A minibinder against a bacterial Stage 0 sporulation protein A homolog

The target, a Stage 0 sporulation protein A homolog, had the sequence: MKIVACDDSMEDLAEIKGLLEKYREKNADIEFEVVQFVDSAALYARIPKEELGDIYILDMVMADKTGIDIGSMIRKFSGKSVIIYITSSQDYAMEAYSVRAVRYLVKPISEELFFEALDYAVANVLNVKKDAVYQVKTKEGLMSILYSRIECIENYARTLHIYLTDGNCIKSIFIRKSFDEEVRQLAEDQRFLHVHKSFLVNMDSIYKLAQNTIIMENGKNIPISRARAAEVKKAYLTYVSAKYR

The starting minibinder, 69 residues long, had the sequence: GKPPPTEKEIEETLAEAEIAAIRGQKFSDAFKDRIVETTNHDQFNYLIDFKKWAGRHRKAFQELYGISN

Co-folded model of the target and the binder:
């Protein structure tokens, strides 16, 4: 695991490094390296050329490239890298959300808030690195699909329609097993829920629940029966409560 | 079935869920059932979004609402 810190203040970088070493002492089972940058332009220039970090800890206001400039550059190459901003100003919180930062911390750095942010970031990185692959036979051959790319799966006329986060759909060849058997591996993962005999949904991709439908982030509507609505609501609430504790 | 929930039951359920979310408290199985049974779909989606936002920004929410763990 690679943690990259950037702040044009040597003193603030030293403080962040001290906190990271204290975190390492308290979390000996987590292996990570720390790479520090005082020069924001140097970090900015390296992002398109080198392997990305897993976690970025960035100051917002820096002399050459801002934390937003760096965050935007990271997002051009990775939606998965985790970004934490630590800054002297509260004025940039909305910009931090535009690059999908997971935390925005204001200096002076609270140890409690820093460790909470880092716990969340580390858990996110470990979950992504453990992201399983679902293999499906298609007319074009065997395809491997990361679980995180799957929004939902529909069983339509004995073929799987696998709807992806980018809006594309992958279609299997004819399945010989039941739908439940074909997707059993996926259903063992906590993010996937059987909401209908012919639909498996990724709860990370639910936009909202309507009375008789699930509205997915890509706009697809998934039917649910009135008899199952309470069960689906409870499962979704359980999942969200555990994930966003 | 059960009679529809009263306005007071709904208000109490929403307030309890919001406070628990801000404090990072675990929702018991019984409380999750109560949320599902007492809220309509708009209120349920509101609580889902509230929980997500409170979890992501716990300290700011605690300061805004004047609530600690």
């Amino acid at each position: 695991m690679k943690i990259v810190a950037c702040d044009d203040s040597m003193e603030d970088l030293a403080e962040i490094k001290g906190l990271l070493e204290k975190y390492r002492e308290k979390n000996a089972d987590i292996e990570f390296e720390v790479v520090q940058f005082v020069d924001s332009a140097a970090l900015y220039a390296r992002i398109p050329k080198e392997e990305l970090g897993d976690i970025y800890i960035l100051d917002m206001v820096m002399a050459d490239k801002t934390g937003i400039d760096i965050g935007s550059m990271i997002r051009k190459f990775s939606g998965k890298s985790v970004i934490i901003y630590i800054t002297s100003s509260q004025d940039y919180a909305m910009e931090a959300y535009s690059v999908r930062a997971v935390r925005y911390l204001v200096k002076p750095i609270s140890e409690e808030l820093f460790f909470e942010a880092l716990d969340y970031a580390v858990a996110n990185v470990l979950n992504v690195k453990k992201d399983a692959v679902y293999q499906v036979k298609t007319k074009e051959g065997l395809m491997s699909i990361l679980y995180s790319r799957i929004e939902c799966i529909e069983n339509y006329a004995r073929t799987l329609h696998i709807y992806l986060t980018d809006g594309n759909c992958i279609k299997s060849i004819f399945i010989r097993k039941s739908f439940d058997e074909e997707v059993r591996q996926l259903a063992e993962d906590q993010r996937f829920l059987h909401v209908h005999k012919s639909f498996l949904v990724n709860m990370d991709s639910i936009y909202k629940l309507a009375q008789n439908t699930i509205i997915m982030e890509n706009g697809k509507n998934i039917p649910i029966s009135r008899a199952r609505a309470a069960e689906v609501k409870k499962a979704y609430l359980t999942y969200v409560s555990a994930k966003y504790r | 079935g059960k009679p529809p929930p009263t306005e007071k039951e709904i208000e109490e359920t929403l307030a309890e869920a919001e406070i628990a979310a801000i404090r990072g408290q675990k929702f018991s199985d019984a409380f999750k059932d109560r949320i599902v049974e007492t809220t309509n779909h708009d209120q349920f989606n509101y609580l889902i979004d509230f929980k997500k936002w409170a979890g992501r920004h716990r300290k700011a929410f605690q300061e805004l609402y004047g609530i600690s763990n």

All structures and binding outcomes described here were computed, not measured. The site centred on a target helix bearing Lys233, Lys234, Tyr236, Leu237 and Val240, against which lay the binder's second and third helices. The third also reached the target strand from Lys208 to Ala210 and a patch around target Tyr97. Each design was made from, and compared with, the parent sequence, meaning the best design up to that point. All mutations were in the binder.

With methionine in place of Val36 and valine in place of Lys59, predicted binding was greatly diminished. Met36 still lay against target Ala230, Lys233 and Lys234, but binder Asp29 lost its salt bridge to Lys234, and binder Lys32 and Asp33 lost packing. Position 59 moved from target Leu113 to Glu116. The longer methionine may have displaced its helix, although neither mutation was tested alone. Both were dropped.

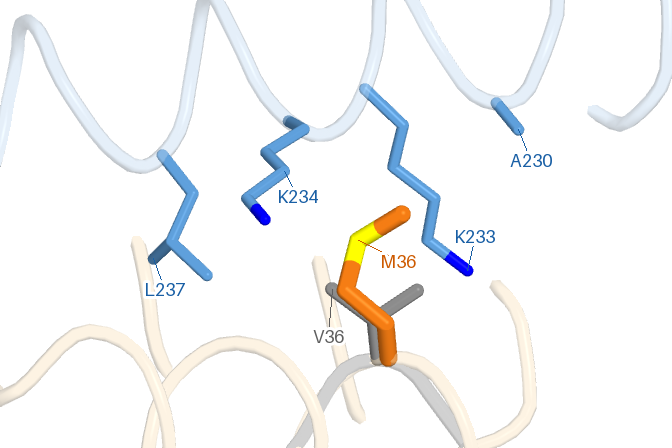
Methionine (orange) in place of Val36 (gray), with target Ala230, Lys233, Lys234 and Leu237 (blue) and the parent overlaid on the new pose. Only one of the repeated predictions is pictured each time, with dashes for its possible hydrogen bonds; the text goes by what most predictions agree on, which may be fewer bonds.

Leucine in place of Thr39 and tyrosine in place of His41 left the design a stronger predicted binder. Histidine had rested only on target Ala210, whereas tyrosine also reached Leu209, Gln211 and Lys233. Position 39 only grazed target Lys233, before and after. The larger ring's wider coverage was the likelier explanation, though leucine may have contributed. This design became the parent sequence.

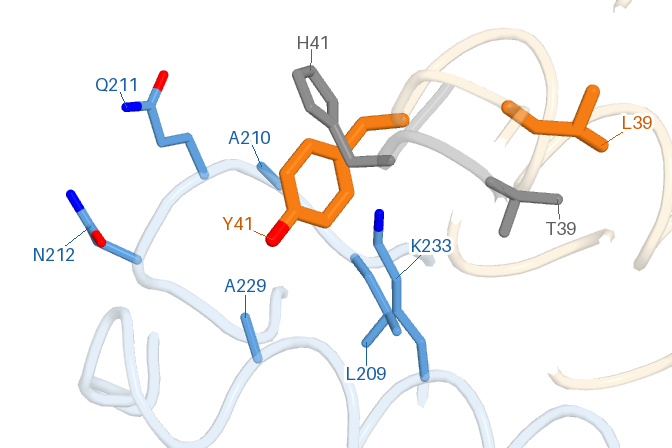
Tyrosine in place of His41 and leucine in place of Thr39, near target Leu209, Ala210, Gln211 and Lys233.

As for isoleucine in place of Lys32 and leucine in place of Phe61, the design was predicted to bind about as well as before. Ile32 gave up a hydrogen bond to target Thr238 but added packing against Lys234, while position 61 had no lasting contact in either form. Binder Phe27 gained a backbone hydrogen bond to target Ser241, and binder Asp29 lost its salt bridge. Gains and losses apparently cancelled, and the parent sequence was retained.

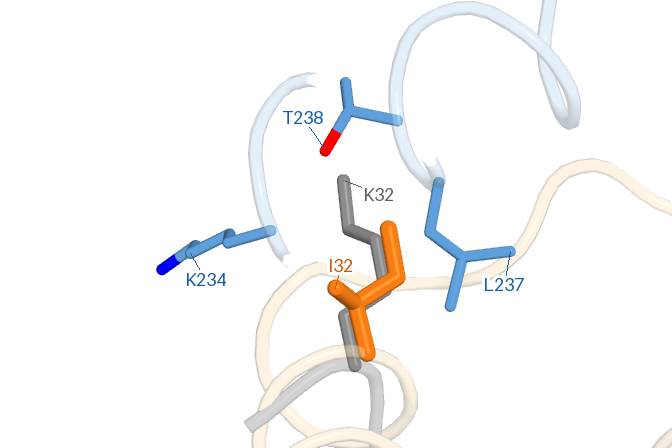
Isoleucine in place of Lys32, beside target Lys234, Leu237 and Thr238.

Introduced into the parent sequence, serine in place of Asp33 and glutamate in place of Arg58 severely impaired modelled binding. Serine offered target Lys234 only a hydrogen bond where aspartate had supplied packing and a salt bridge. Glu58 lost the arginine's hydrogen bond to the backbone of target Arg245. Either loss could have mattered, and neither mutation was kept.

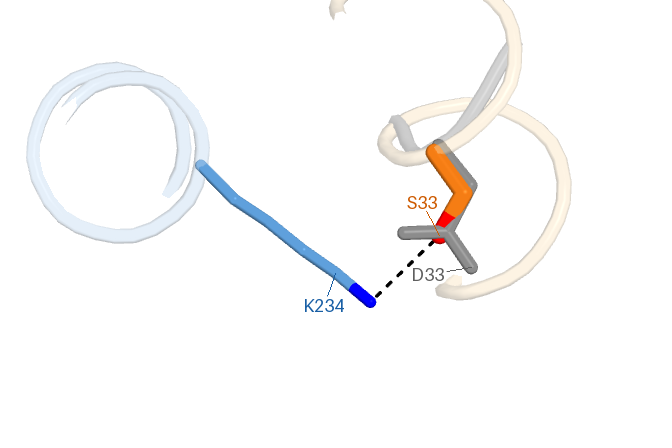
Serine in place of Asp33, beside target Lys234.

Tyrosine in place of Phe44 and tryptophan in place of Gly55 yielded a far looser predicted binder. Tyr44 kept the ring's contacts with target Leu209, Lys233 and Leu237 and added hydrogen bonds to the target backbone. Trp55 settled against target Tyr244 and Arg245, which glycine had hardly reached, while binder Arg56 lost its hold on Tyr244. The added contacts did not explain the result; burying a hydroxyl or accommodating an indole may have been costly. The pair was discarded.

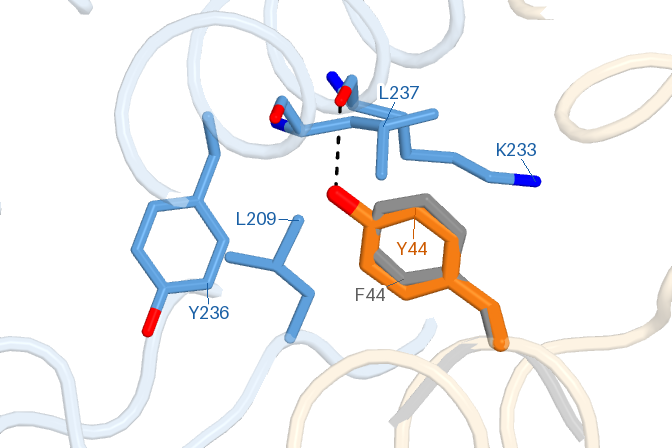
Tyrosine in place of Phe44, among target Leu209, Lys233, Tyr236 and Leu237.

The design with tryptophan in place of Ile48 and isoleucine in place of Lys52 was expected to bind far less avidly than the parent sequence, and was set aside. Ile48 had fitted against target Tyr236, Leu237 and Val240, and Lys52 had hydrogen-bonded to Tyr236. The new design could not be placed reliably on the target, so crowding by tryptophan and loss of the lysine's bond remained conjectures.

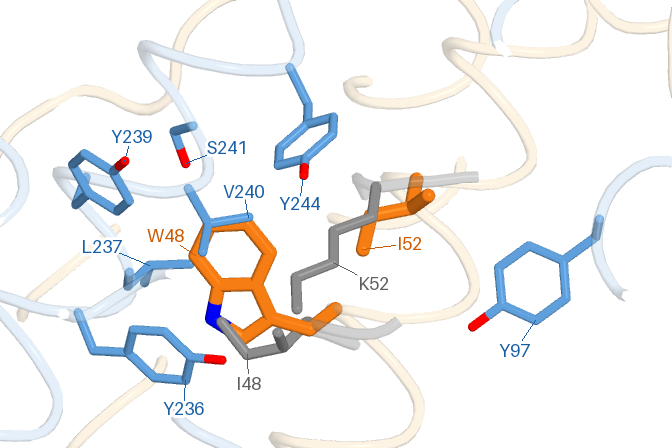
Tryptophan in place of Ile48 and isoleucine in place of Lys52, overlaid on the parent pose near target Tyr236, Leu237, Val240 and Tyr244.

With valine in place of Leu39 and histidine in place of Lys52, computed binding was sharply diminished, and the parent sequence stood. No dependable binding geometry emerged. Leu39 had been marginal to the interface, whereas Lys52 had stretched along target Val240 and Tyr244, so suspicion fell mainly on the shorter, stiffer histidine.

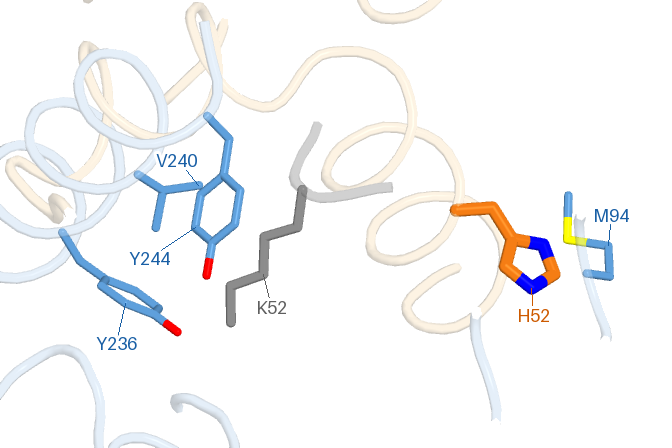
Histidine in place of Lys52, overlaid on the parent pose near target Tyr236, Val240 and Tyr244.

Tryptophan in place of Val36 and tyrosine in place of Asn45 left the design a much weaker predicted binder. Val36 had sat close against the target helix, and Asn45 had hydrogen-bonded to the backbone of target Leu209. Large rings may have been hard to fit at either site, but the modelled complex was too uncertain to show this. Neither was carried forward.

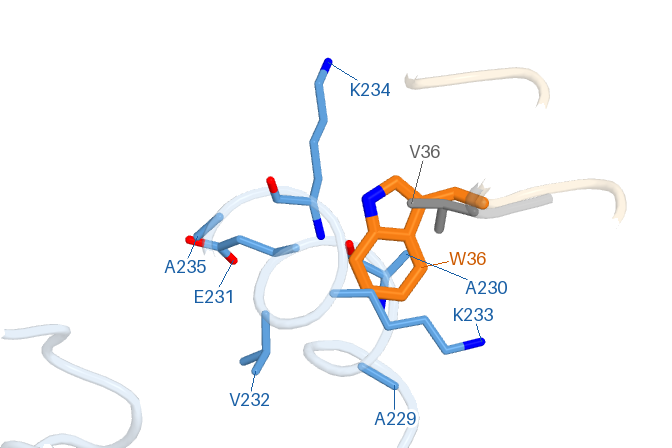
Tryptophan in place of Val36, overlaid on the parent pose along target Ala229 to Ala235.

As for methionine in place of Trp53 and isoleucine in place of His57, the design ended up with far worse predicted binding and was dropped. Trp53 had touched target Ala96 and Tyr97, and His57 had lain along target Ala101, Val102 and Arg103. Branched, nonpolar isoleucine may have suited that stretch poorly, although without a trustworthy pose the new contacts were unknown.

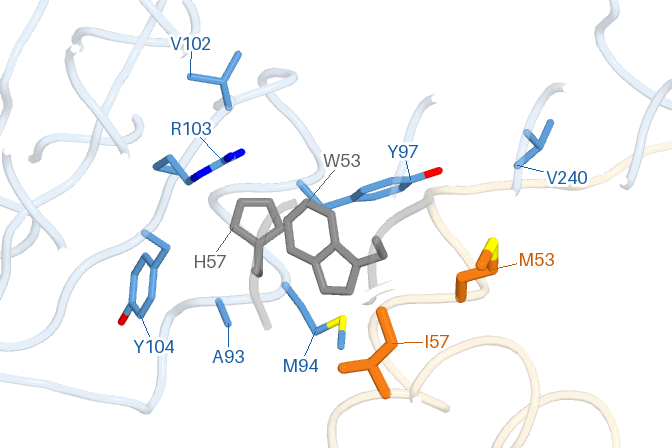
Methionine in place of Trp53 and isoleucine in place of His57, overlaid on the parent pose near target Tyr97, Val102 and Arg103.

Placed in the parent sequence, glutamate in place of Asn45 and leucine in place of Lys52 greatly impaired predicted binding. Glu45 kept the asparagine's contacts. Leu52 still met target Val240 and Tyr244 but could not hydrogen-bond to Tyr236, and binder Lys51 and Arg56 lost their bonds to Tyr244. The result again suggested a need for the long, amine-tipped lysine, without clearing the glutamate. The parent sequence was unchanged.

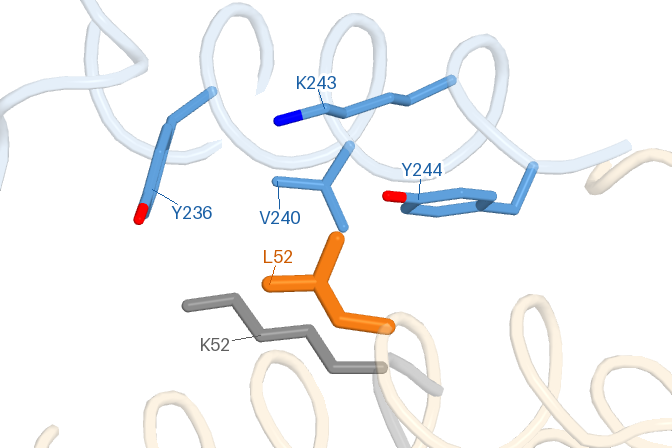
Leucine in place of Lys52, beside target Tyr236, Val240, Lys243 and Tyr244.

Alanine in place of Trp53 and glutamate in place of Arg56 yielded a tighter predicted binder. Ala53 still touched target Tyr97, though no longer Ala96. Glu56 lay against target Tyr244 without the arginine's hydrogen bond, and binder Lys32 gained contact with target Lys234. These contacts hardly accounted for the gain. Less bulk beside Tyr97, or an acid near target Arg103, may have helped. Both mutations entered the parent sequence.

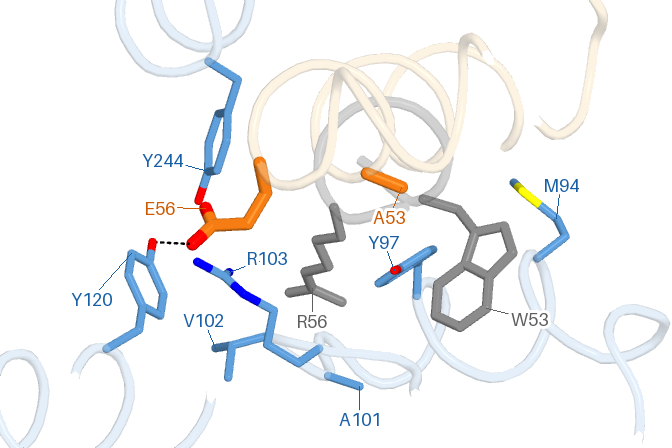
Alanine in place of Trp53 and glutamate in place of Arg56, near target Tyr97, Arg103 and Tyr244.

The design with histidine in place of Asp29 and glutamate in place of Tyr65 was expected to bind less avidly than this parent sequence. His29 only brushed target Lys234, with which aspartate had formed a salt bridge, and position 65 lost a faint contact with target Met94. The missing charge pair seemed the likelier cause. Neither mutation was kept.

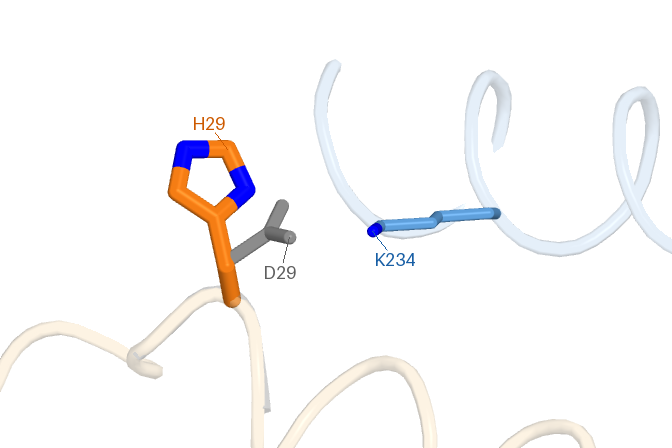
Histidine in place of Asp29, beside target Lys234, with the parent overlaid on the new pose.

With asparagine in place of Tyr41 and isoleucine in place of Lys51, predicted binding was roughly preserved. Asn41 traded the ring's broad packing for a hydrogen bond to target Lys233. Ile51 kept contact with target Val240 but lost Ser241 and the bond to the Tyr244 backbone. New contacts from binder Gly24, Lys26 and Phe27 to target Arg245 or Ser241 may have compensated. The parent sequence was retained.

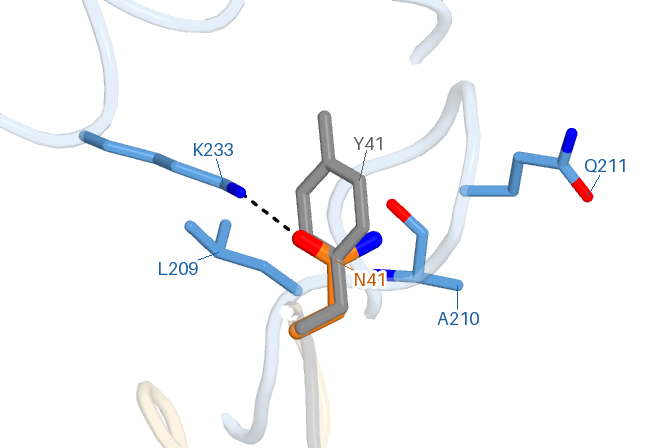
Asparagine in place of Tyr41, near target Leu209 to Gln211 and Lys233, with the parent overlaid on the new pose.

Aspartate in place of Tyr41, again with isoleucine in place of Lys51, left the design about as good a predicted binder as the parent sequence, which it did not replace. Asp41 formed a salt bridge with target Lys233 and a hydrogen bond to the Gln211 backbone, and the other changes in contact recurred. Polar bonds could apparently stand in for aromatic packing here, at least alongside Ile51, with no evident advantage of acid over amide.

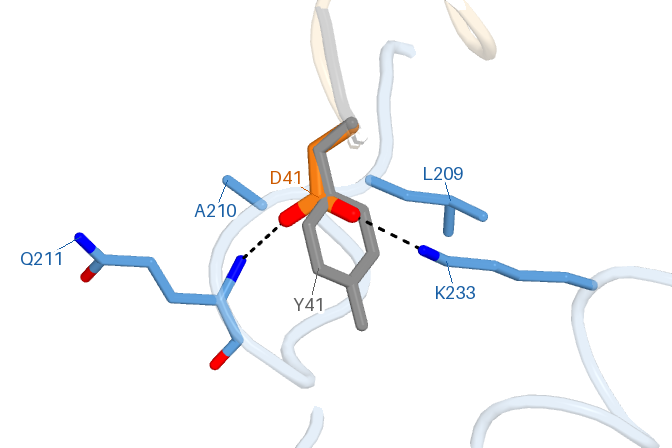
Aspartate in place of Tyr41, near target Leu209 to Gln211 and Lys233, with the parent overlaid on the new pose.

As for glutamate in place of His57 and leucine in place of Phe61, the design was computed to bind worse and was discarded. In the parent sequence, His57 now leaned on target Tyr97 and hydrogen-bonded to the backbone of Ala101 and Val102; glutamate touched only Tyr104. Phe61 now reached target Met94 and Tyr97, of which leucine kept only Met94. Leu61 had appeared in a neutral design earlier, but before that position engaged the target, so both mutations may have contributed.

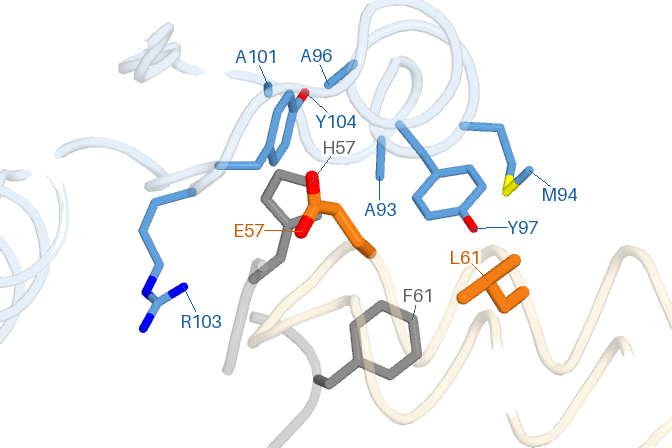
Glutamate in place of His57 and leucine in place of Phe61, near target Met94, Tyr97, Ala101 and Tyr104, with the parent overlaid on the new pose.

Introduced together, methionine in place of Val36 and phenylalanine in place of Tyr65 impaired modelled binding. Met36 kept the valine's partners, but binder Asp29, Lys32 and Asp33 each lost an interaction with target Lys234, and position 65 no longer grazed target Met94. A similar disturbance had accompanied methionine before, supporting the inference that it was too long for this site. The pair was dropped.

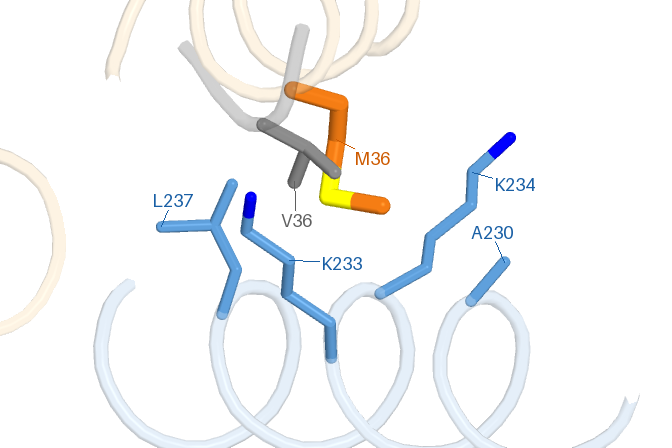
Methionine in place of Val36, beside target Ala230, Lys233, Lys234 and Leu237.

Threonine in place of Val36 and lysine in place of Phe50 yielded a looser predicted binder, which was not adopted. Thr36 gained a backbone hydrogen bond to target Lys233 but lost contact with Ala230. Since threonine is close to valine in size, its polarity may have been the difficulty. Position 50 had no stable target contact in either form, so any effect there was presumably indirect, perhaps through the binder's fold.

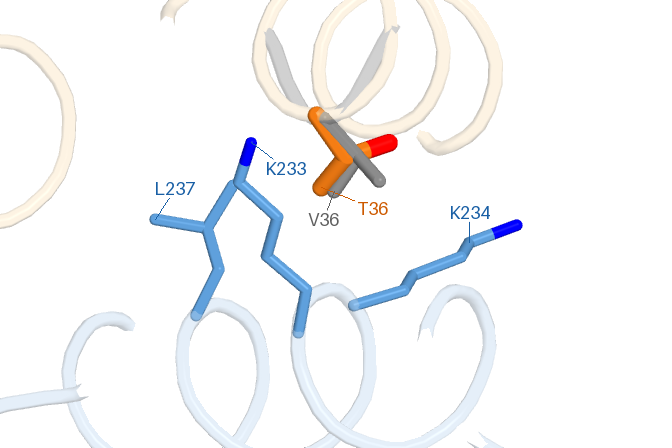
Threonine in place of Val36, beside target Lys233, Lys234 and Leu237, with the parent overlaid on the new pose.

The best design overall carried leucine in place of Thr39, tyrosine in place of His41, alanine in place of Trp53 and glutamate in place of Arg56. It was predicted to bind far better than the starting minibinder, through a confidently modelled interface. Its sequence was: GKPPPTEKEIEETLAEAEIAAIRGQKFSDAFKDRIVETLNYDQFNYLIDFKKAAGEHRKAFQELYGISN

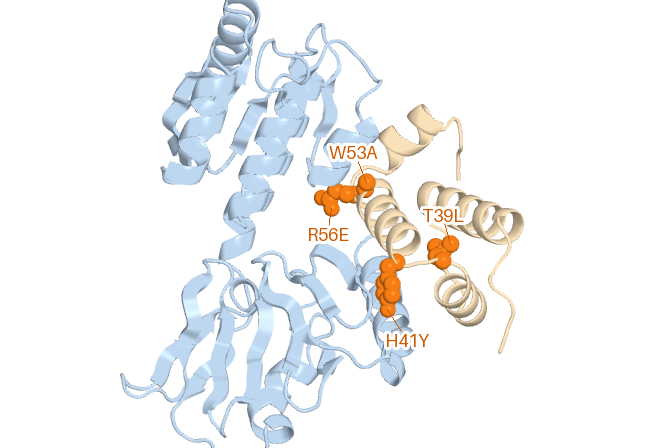
The whole final complex, with the target in pale blue, the binder in pale orange and the side chains that differ from the start as orange spheres.

Taken together, the predictions favored a closely fitted nonpolar centre, with binder Val36, Phe44 and Ile48 along the target helix from Ala230 to Val240, and binder Phe27 and Ile35 also covering target Leu237. Around it they favored acids at binder positions 29 and 33 to pair with target Lys234, asparagine at 45 against the target Leu209 backbone, and lysine at 52 along target Val240 and Tyr244. Binder position 41 was more permissive, accepting tyrosine or, alongside Ile51, a small polar partner for target Lys233. Near target Tyr97, the preferred binder combination was a small Ala53 and an acidic Glu56, with the rings of His57 and Phe61 retained.

Because mutations came in pairs, the cautions for single binder positions remained inferences. The predictions disfavored designs that enlarged the side chains at 36, 44 or 48, put a hydroxyl at 36 or 44, removed either acid facing target Lys234, or replaced binder Asn45, Lys52 or His57.